Engineer: An aspartate in one target loop draws side chains from both antibody chains. The target is a putative PIN-family toxin from a Clostridia toxin-antitoxin system.

Target: MRVVVDTNVFINGIFKKDSFAKAIFNLKSLNKISFVMNKEMQNELLVTFGNILLEAIKRIDSKKDFNIFPLMATLSKCLWQVEEIDHIINTDYCKDDKSDNKFIDCCIDGNVKYLITQDKHINSAGDKIKKEHDIEVLSPMQFYYKYSRHQL

Starting Fv: VH: QVQLVQSGGGVVQPRRSLRLSCAASGFTFSDFSMHWVRQAPGKGLEWVAVIRDGSESTYYADSVKGRFTVSRDNSKNTLYLQMNSLRAEDTSVYYCARQGQFSGGRRIYSIALDTWGQGTLVTVSS VL: QPVLTQPPSASGSPGQRVTISCSGSSSDSLGHRVNWYQQLPGTAPKLLIYSDNQRPSGVPDRFSGSKSGTSASLAISGLQSEDEAVYYCAARDKKSSLKWVFGGGTKLTVL

Structure prediction before any mutation:
Amino acid sequence: MRVVVDTNVFINGIFKKDSFAKAIFNLKSLNKISFVMNKEMQNELLVTFGNILLEAIKRIDSKKDFNIFPLMATLSKCLWQVEEIDHIINTDYCKDDKSDNKFIDCCIDGNVKYLITQDKHINSAGDKIKKEHDIEVLSPMQFYYKYSRHQL
Amino acid sequence: QVQLVQSGGGVVQPRRSLRLSCAASGFTFSDFSMHWVRQAPGKGLEWVAVIRDGSESTYYADSVKGRFTVSRDNSKNTLYLQMNSLRAEDTSVYYCARQGQFSGGRRIYSIALDTWGQGTLVTVSS
Amino acid sequence: QPVLTQPPSASGSPGQRVTISCSGSSSDSLGHRVNWYQQLPGTAPKLLIYSDNQRPSGVPDRFSGSKSGTSASLAISGLQSEDEAVYYCAARDKKSSLKWVFGGGTKLTVL
Repeated sequence: MRVVVDTNVFINGIFKKDSFAKAIFNLKSLNKISFVMNKEMQNELLVTFGNILLEAIKRIDSKKDFNIFPLMATLSKCLWQVEEIDHIINTDYCKDDKSDNKFIDCCIDGNVKYLITQDKHINSAGDKIKKEHDIEVLSPMQFYYKYSRHQL
Repeated sequence: QVQLVQSGGGVVQPRRSLRLSCAASGFTFSDFSMHWVRQAPGKGLEWVAVIRDGSESTYYADSVKGRFTVSRDNSKNTLYLQMNSLRAEDTSVYYCARQGQFSGGRRIYSIALDTWGQGTLVTVSS
Repeated sequence: QPVLTQPPSASGSPGQRVTISCSGSSSDSLGHRVNWYQQLPGTAPKLLIYSDNQRPSGVPDRFSGSKSGTSASLAISGLQSEDEAVYYCAARDKKSSLKWVFGGGTKLTVL
């Protein structure tokens, strides 16, 4: 099963140990799902990861050990065997934050049925996205529930 | 060998109903989205409907919406088109087609109608 | 409304090269990859080109596709009498990507 995952879901699973984001990562590691990404999504994830890591290093006392390797390992596992696709279509569903359209575009370009996100702007367009492209916009919790109940 | 074999065409009066069938073989039918495409005599191709794999979602051309229903039976490897309230302008050869997926290995991902049935003629005549 | 415009006819002599154009009527009607279908007389359409310029297995390399901006082109080199057919371009509808849009078709006559 191929899915597209919002950057913030990755960040929450890696840095905030979000239980449902981690459940999604586990499904991927078990080859039950696979991640689809375009170049813009990958760049955003790497930049966002790097900025958060840098900010965390600046706040930590220089005398304390800060171990980045478990965070890097988790990111590496998330990116392992990711299906990279070209960004061809440019939609405008998210007018307030146009950078969010790349996730919807990735679903369309890759013929992906599920977009996993907690973003309110994407969710507010969810009915229209479903109607026009057969893409289901789900939170990590909603996706995991439907997966576990065999409703996907 | 991937194959789509159609049946159920014929001559029918306006406002009557007809059901078309498309039997699939040589591939895992339940894994593929399936389409109907029609062609009026001497005219071009017109997309009609899709049903996605797993029988979850259906989409229709505006010209047939509310009158036609696409369905599938994965246990019989068969695609159906239920055509209600038929009109003279529905006279066409109806094709079923499989949606193939293609990955070129250099970020090339695309879909196309890669296998077509032989077509069946539907004539709506008073 | 997205419309794919093709010339209604084209012709060439055996051994020549012919091209068939396909253009969108709106800025985004070719925002997706373009497919080409061949329909021989009395037969179902056959996939000829996918993803603008890719050939499925079994399609001779004398068939080629290209796309630039809002325009796509099918080229047939080494024209043969068996190439006499109607050729359709197709793309996904931008507003509803589950739907296909077909061009009007180009009838190719081999002289």

Analyst: That is target D134, numbering sequentially along each chain. All structures and binding outcomes here are predictions, with no measurements behind them.

Engineer: Round one mutates heavy-chain D to Y at position 53 and Y to F at positions 59 and 109. These respectively contact target K113, the backbone around D134, and R2. Is affinity gained or lost?

Analyst: Much is lost, as modelled, and no reliable pose emerges. Removing a charge and both hydroxyls may explain it. The start remains the parent.

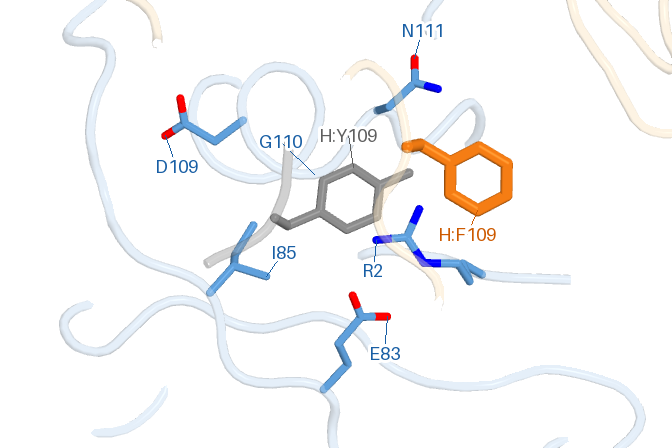
Heavy-chain Y to F at position 109, overlaid on the parent's pose near target R2, with the old side chain gray, the new orange and the target blue. Throughout, dashed lines are the polar contacts of just the one model drawn; the text follows the consensus of the predictions, so the two can differ.

Engineer: Heavy-chain R107 salt-bridges target E84 and contacts I85 and D86. Is R to K at position 107 enhancing or reducing?

Analyst: Expected to be reducing. Lysine only rests against target E84, suggesting that arginine's reach and forked tip matter.

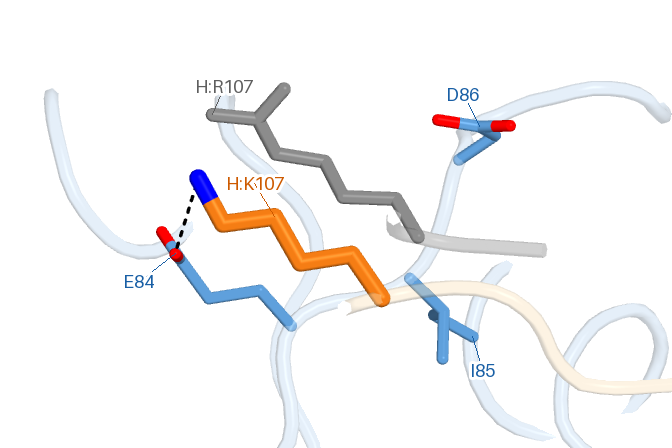
Heavy-chain R to K at position 107, beside target E84 and D86.

Engineer: Heavy-chain Y109 hydrogen-bonds target R2 and lies against G110 and N111. Does Y to A at position 109 weaken or strengthen binding?

Analyst: It weakens predicted binding. Alanine reaches only target G110, probably underfilling the site in this pose.

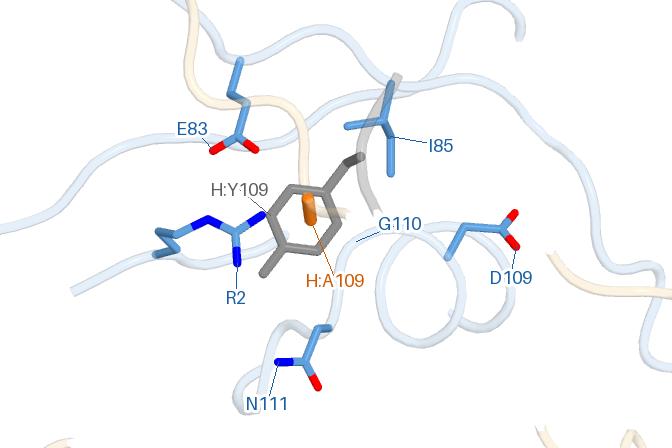
Heavy-chain Y to A at position 109, near target R2 and G110.

Engineer: Light-chain R92 hydrogen-bonds target I108's backbone, while light-chain L98 meets target H133 and D134. What is the effect of R to Y at position 92 with L to S at position 98?

Analyst: Strongly negative, as computed. The pose changes, tyrosine meets target I88, and serine sits free. Either lost anchor could be responsible.

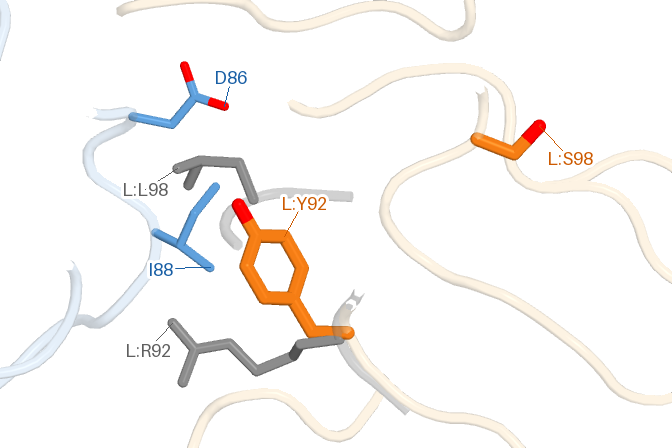
Light-chain R to Y at position 92 and L to S at position 98, with the parent overlaid on the new pose near target D86 and I88.

Engineer: Light-chain R33 salt-bridges target D86 and touches I88. Does R to Y at position 33 gain or lose affinity?

Analyst: It loses predicted affinity. Tyrosine still touches target I88, implicating the missing salt bridge.

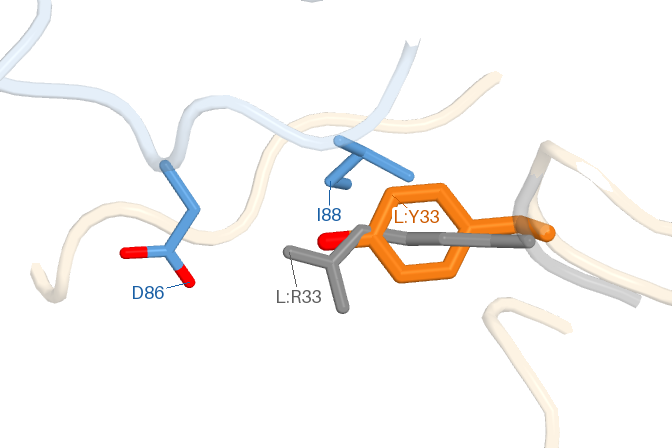
Light-chain R to Y at position 33, beside target D86 and I88.

Engineer: Take heavy-chain Y to K at position 109, with light-chain R to K at position 33 and K to T at position 94. The originals contact target R2, D86 and I89, respectively. Enhancing or reducing?

Analyst: Expected to be sharply reducing, with no dependable pose. Lysine might repel target R2, but that mutation isn't isolated.

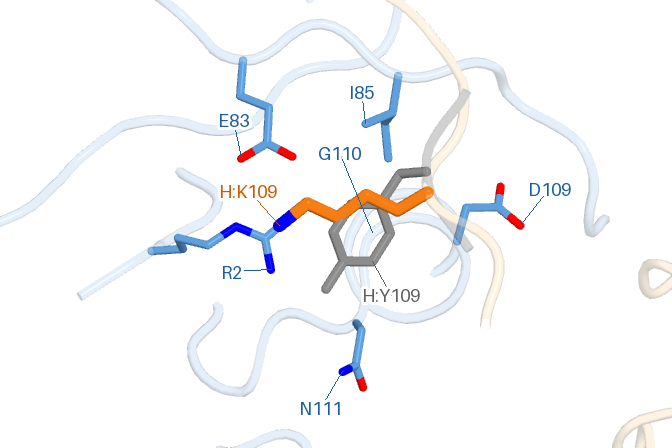
Heavy-chain Y to K at position 109, near target R2.

Engineer: Light-chain G31 grazes target I88 and I89; light-chain K94 contacts target I89 and N90's backbone. Do G to A at position 31 and K to Y at position 94 weaken or strengthen binding?

Analyst: They strengthen modelled binding, and this becomes the parent. The contacts persist. Tyrosine may cover target I89 better, or alanine may steady its loop.

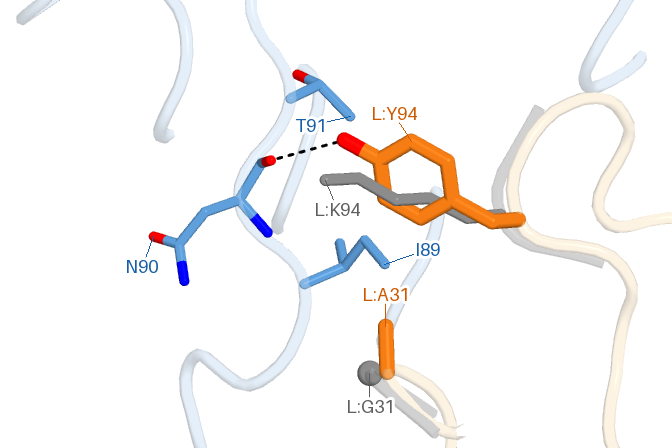
Light-chain K to Y at position 94 and G to A at position 31, near target I89 and N90.

Engineer: Consider heavy-chain Q to Y at position 99 and R to F at position 107, plus light-chain R to H at position 92. The originals respectively skim target N111, pair with E84 and bond I108's backbone. Positive, negative or null?

Analyst: Strongly negative in the prediction, with no trustworthy pose. Losing both arginines' polar bonds is a plausible cause.

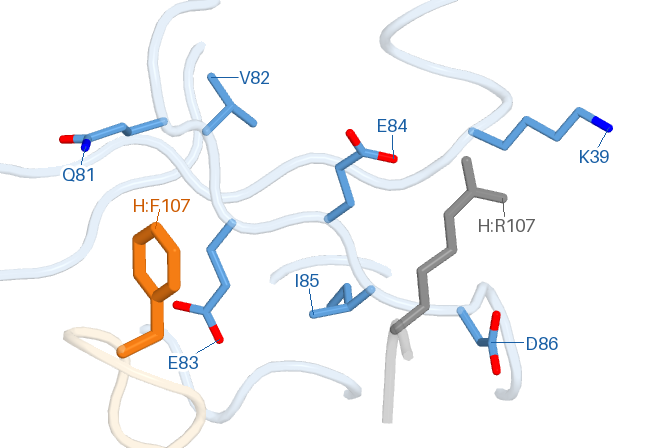
Heavy-chain R to F at position 107, overlaid on the parent's pose near target E84 and D86.

Engineer: Light-chain P56 makes no lasting target contact. Does P to A at position 56 gain or lose affinity?

Analyst: Neither; predicted affinity is about unchanged, probably because alanine also stays clear. The parent keeps proline.

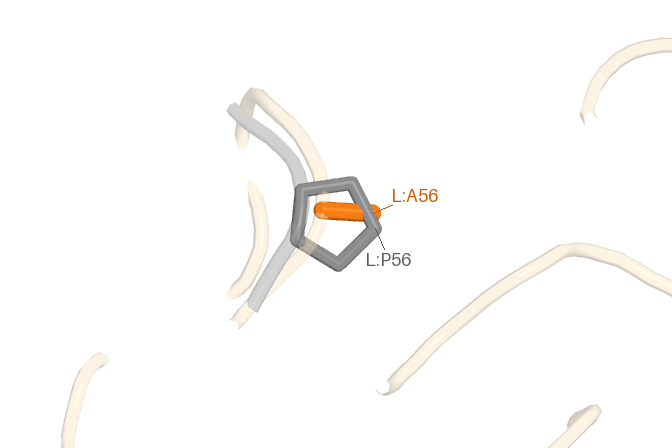
Light-chain P to A at position 56, with no target residue nearby.

Engineer: This round combines heavy-chain S to D at position 33 and Q to L at position 101 with light-chain Q to K at position 54. None of the originals holds the target. Enhancing or reducing?

Analyst: Expected to be enhancing, and all carry forward. Aspartate brushes target N111, leucine brushes R2, and lysine stays clear. Heavy-chain R106 gains target Q81 and a backbone bond with E84. Heavy-chain R107 trades packing for a salt bridge to target D86, while heavy-chain D53 loses a backbone bond to target K113. CDR-H3 apparently resettles, though no single mutation can be credited.

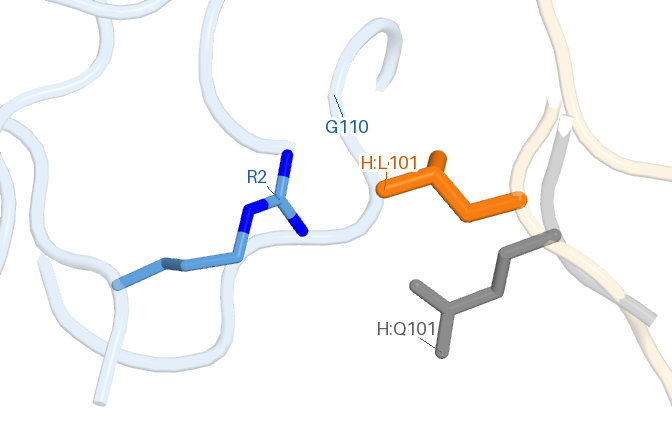
Heavy-chain Q to L at position 101, near target R2 and G110.

Engineer: Heavy-chain G100 has no consistent target partner. Does G to N at position 100 weaken or strengthen binding?

Analyst: It strengthens predicted binding and joins the parent. Asparagine has no partner either, but heavy-chain D53 regains its backbone bond to target K113. The benefit looks indirect, perhaps a less flexible loop.

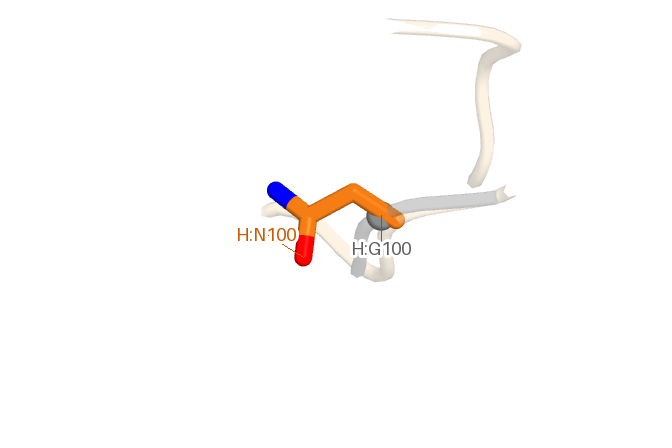
Heavy-chain G to N at position 100, with no target residue nearby.

Engineer: Light-chain S97 hydrogen-bonds target H133 and E132's backbone. Is S to D at position 97 positive, negative or null?

Analyst: Strongly negative, as modelled, leaving the pose uncertain. A carboxylate beside target E132 may be repelled.

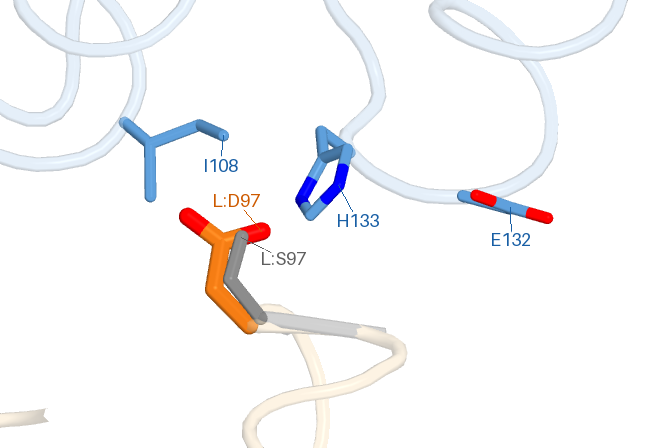
Light-chain S to D at position 97, beside target E132 and H133.

Engineer: Heavy-chain I108 now nestles against target V36, E83 and I85 and bonds E84's backbone; heavy-chain Y109 only grazes target I85. Do I to L at position 108 and Y to S at position 109 gain or lose affinity?

Analyst: They lose predicted affinity. Both replacements merely skim the target, and heavy-chain R106 loses target Q81 and E84. Isoleucine's branching may keep the backbones aligned, though serine could share the blame.

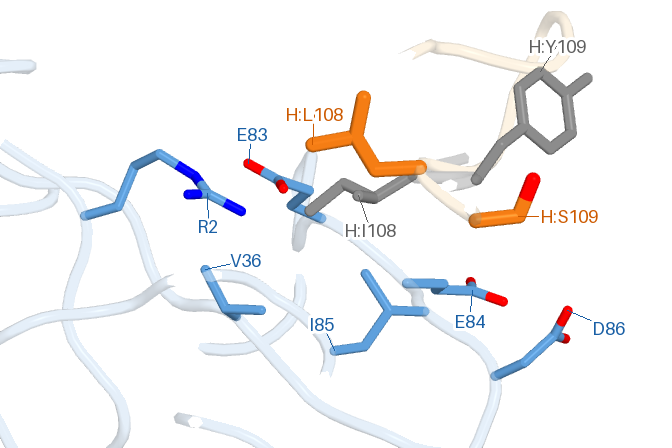
Heavy-chain I to L at position 108 and Y to S at position 109, near target V36 and I85.

Engineer: Take heavy-chain Y to H at position 59, R to E at position 106 and I to M at position 108. The originals contact target K130 and D134, Q81 and E84, and the V36 patch, respectively. Enhancing or reducing?

Analyst: Expected to be greatly reducing. Histidine and methionine make only glancing contact, and glutamate disengages, possibly repelled by this acidic stretch.

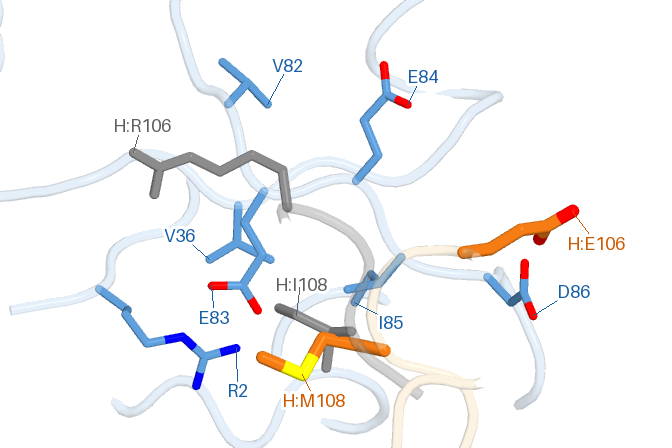
Heavy-chain I to M at position 108 and R to E at position 106, near target V36 and E84.

Engineer: Consider heavy-chain S to N at position 55, S to Y at position 57 and Y to L at position 109. The serines respectively graze and hydrogen-bond target D134; the tyrosine grazes I85. Weaker or stronger?

Analyst: Neither; modelled binding is about steady, so the parent stays. Asparagine bonds target D134, tyrosine meets K130 and D134, and leucine meets I85. Heavy-chain Y59 loses its contacts, perhaps cancelling those gains.

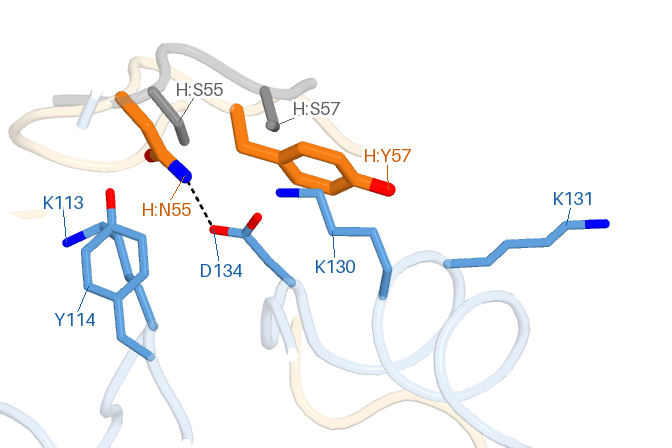
Heavy-chain S to Y at position 57 and S to N at position 55, near target K130 and D134.

Engineer: Take heavy-chain S to Y at position 55, with light-chain A to N at position 31 and R to Q at position 33. Serine skims target D134, alanine skims I88 and I89, and arginine pairs with D86. Positive, negative or null?

Analyst: Negative, as computed. Tyrosine reaches target Q151, while both amides just brush I88. The lost salt bridge is the likely cause, echoing round five.

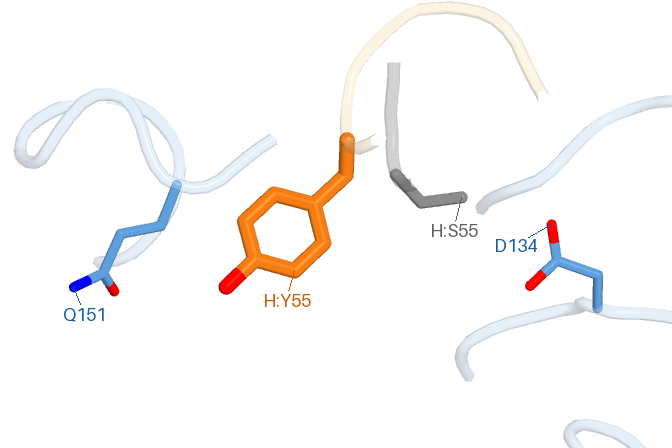
Heavy-chain S to Y at position 55, near target D134 and Q151.

Engineer: Which design comes out best?

Analyst: The parent from round eleven, predicted to bind far better than the start. It carries heavy-chain D33, N100 and L101, and light-chain A31, K54 and Y94.

Final Fv: VH: QVQLVQSGGGVVQPRRSLRLSCAASGFTFSDFDMHWVRQAPGKGLEWVAVIRDGSESTYYADSVKGRFTVSRDNSKNTLYLQMNSLRAEDTSVYYCARQNLFSGGRRIYSIALDTWGQGTLVTVSS VL: QPVLTQPPSASGSPGQRVTISCSGSSSDSLAHRVNWYQQLPGTAPKLLIYSDNKRPSGVPDRFSGSKSGTSASLAISGLQSEDEAVYYCAARDYKSSLKWVFGGGTKLTVL

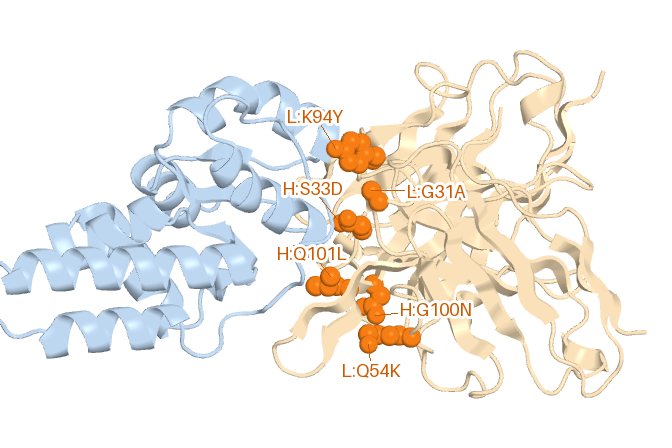
The final complex, with the target pale blue, the binder pale orange and mutated side chains as orange spheres.

Engineer: What does this target want from a binder?

Analyst: The predictions favor arginines at heavy-chain 107 and light-chain 33, facing target E84 and D86, and a small, neutral hydrogen-bonder at light-chain 97. Combined mutations suggest keeping heavy-chain R106 and I108 along the target's E84 backbone, light-chain R92 against target I108, and light-chain Y94 over target I89. Target D134 takes a salt bridge from heavy-chain R52, with hydrogen-bond donors and light-chain L98 alongside.

Avoid acids facing the acidic loops, and avoid removing several anchors together. Positions with little direct contact can still help, as heavy-chain N100 does, so recheck the interface after each gain: heavy-chain Y109 matters early but ends at the margin.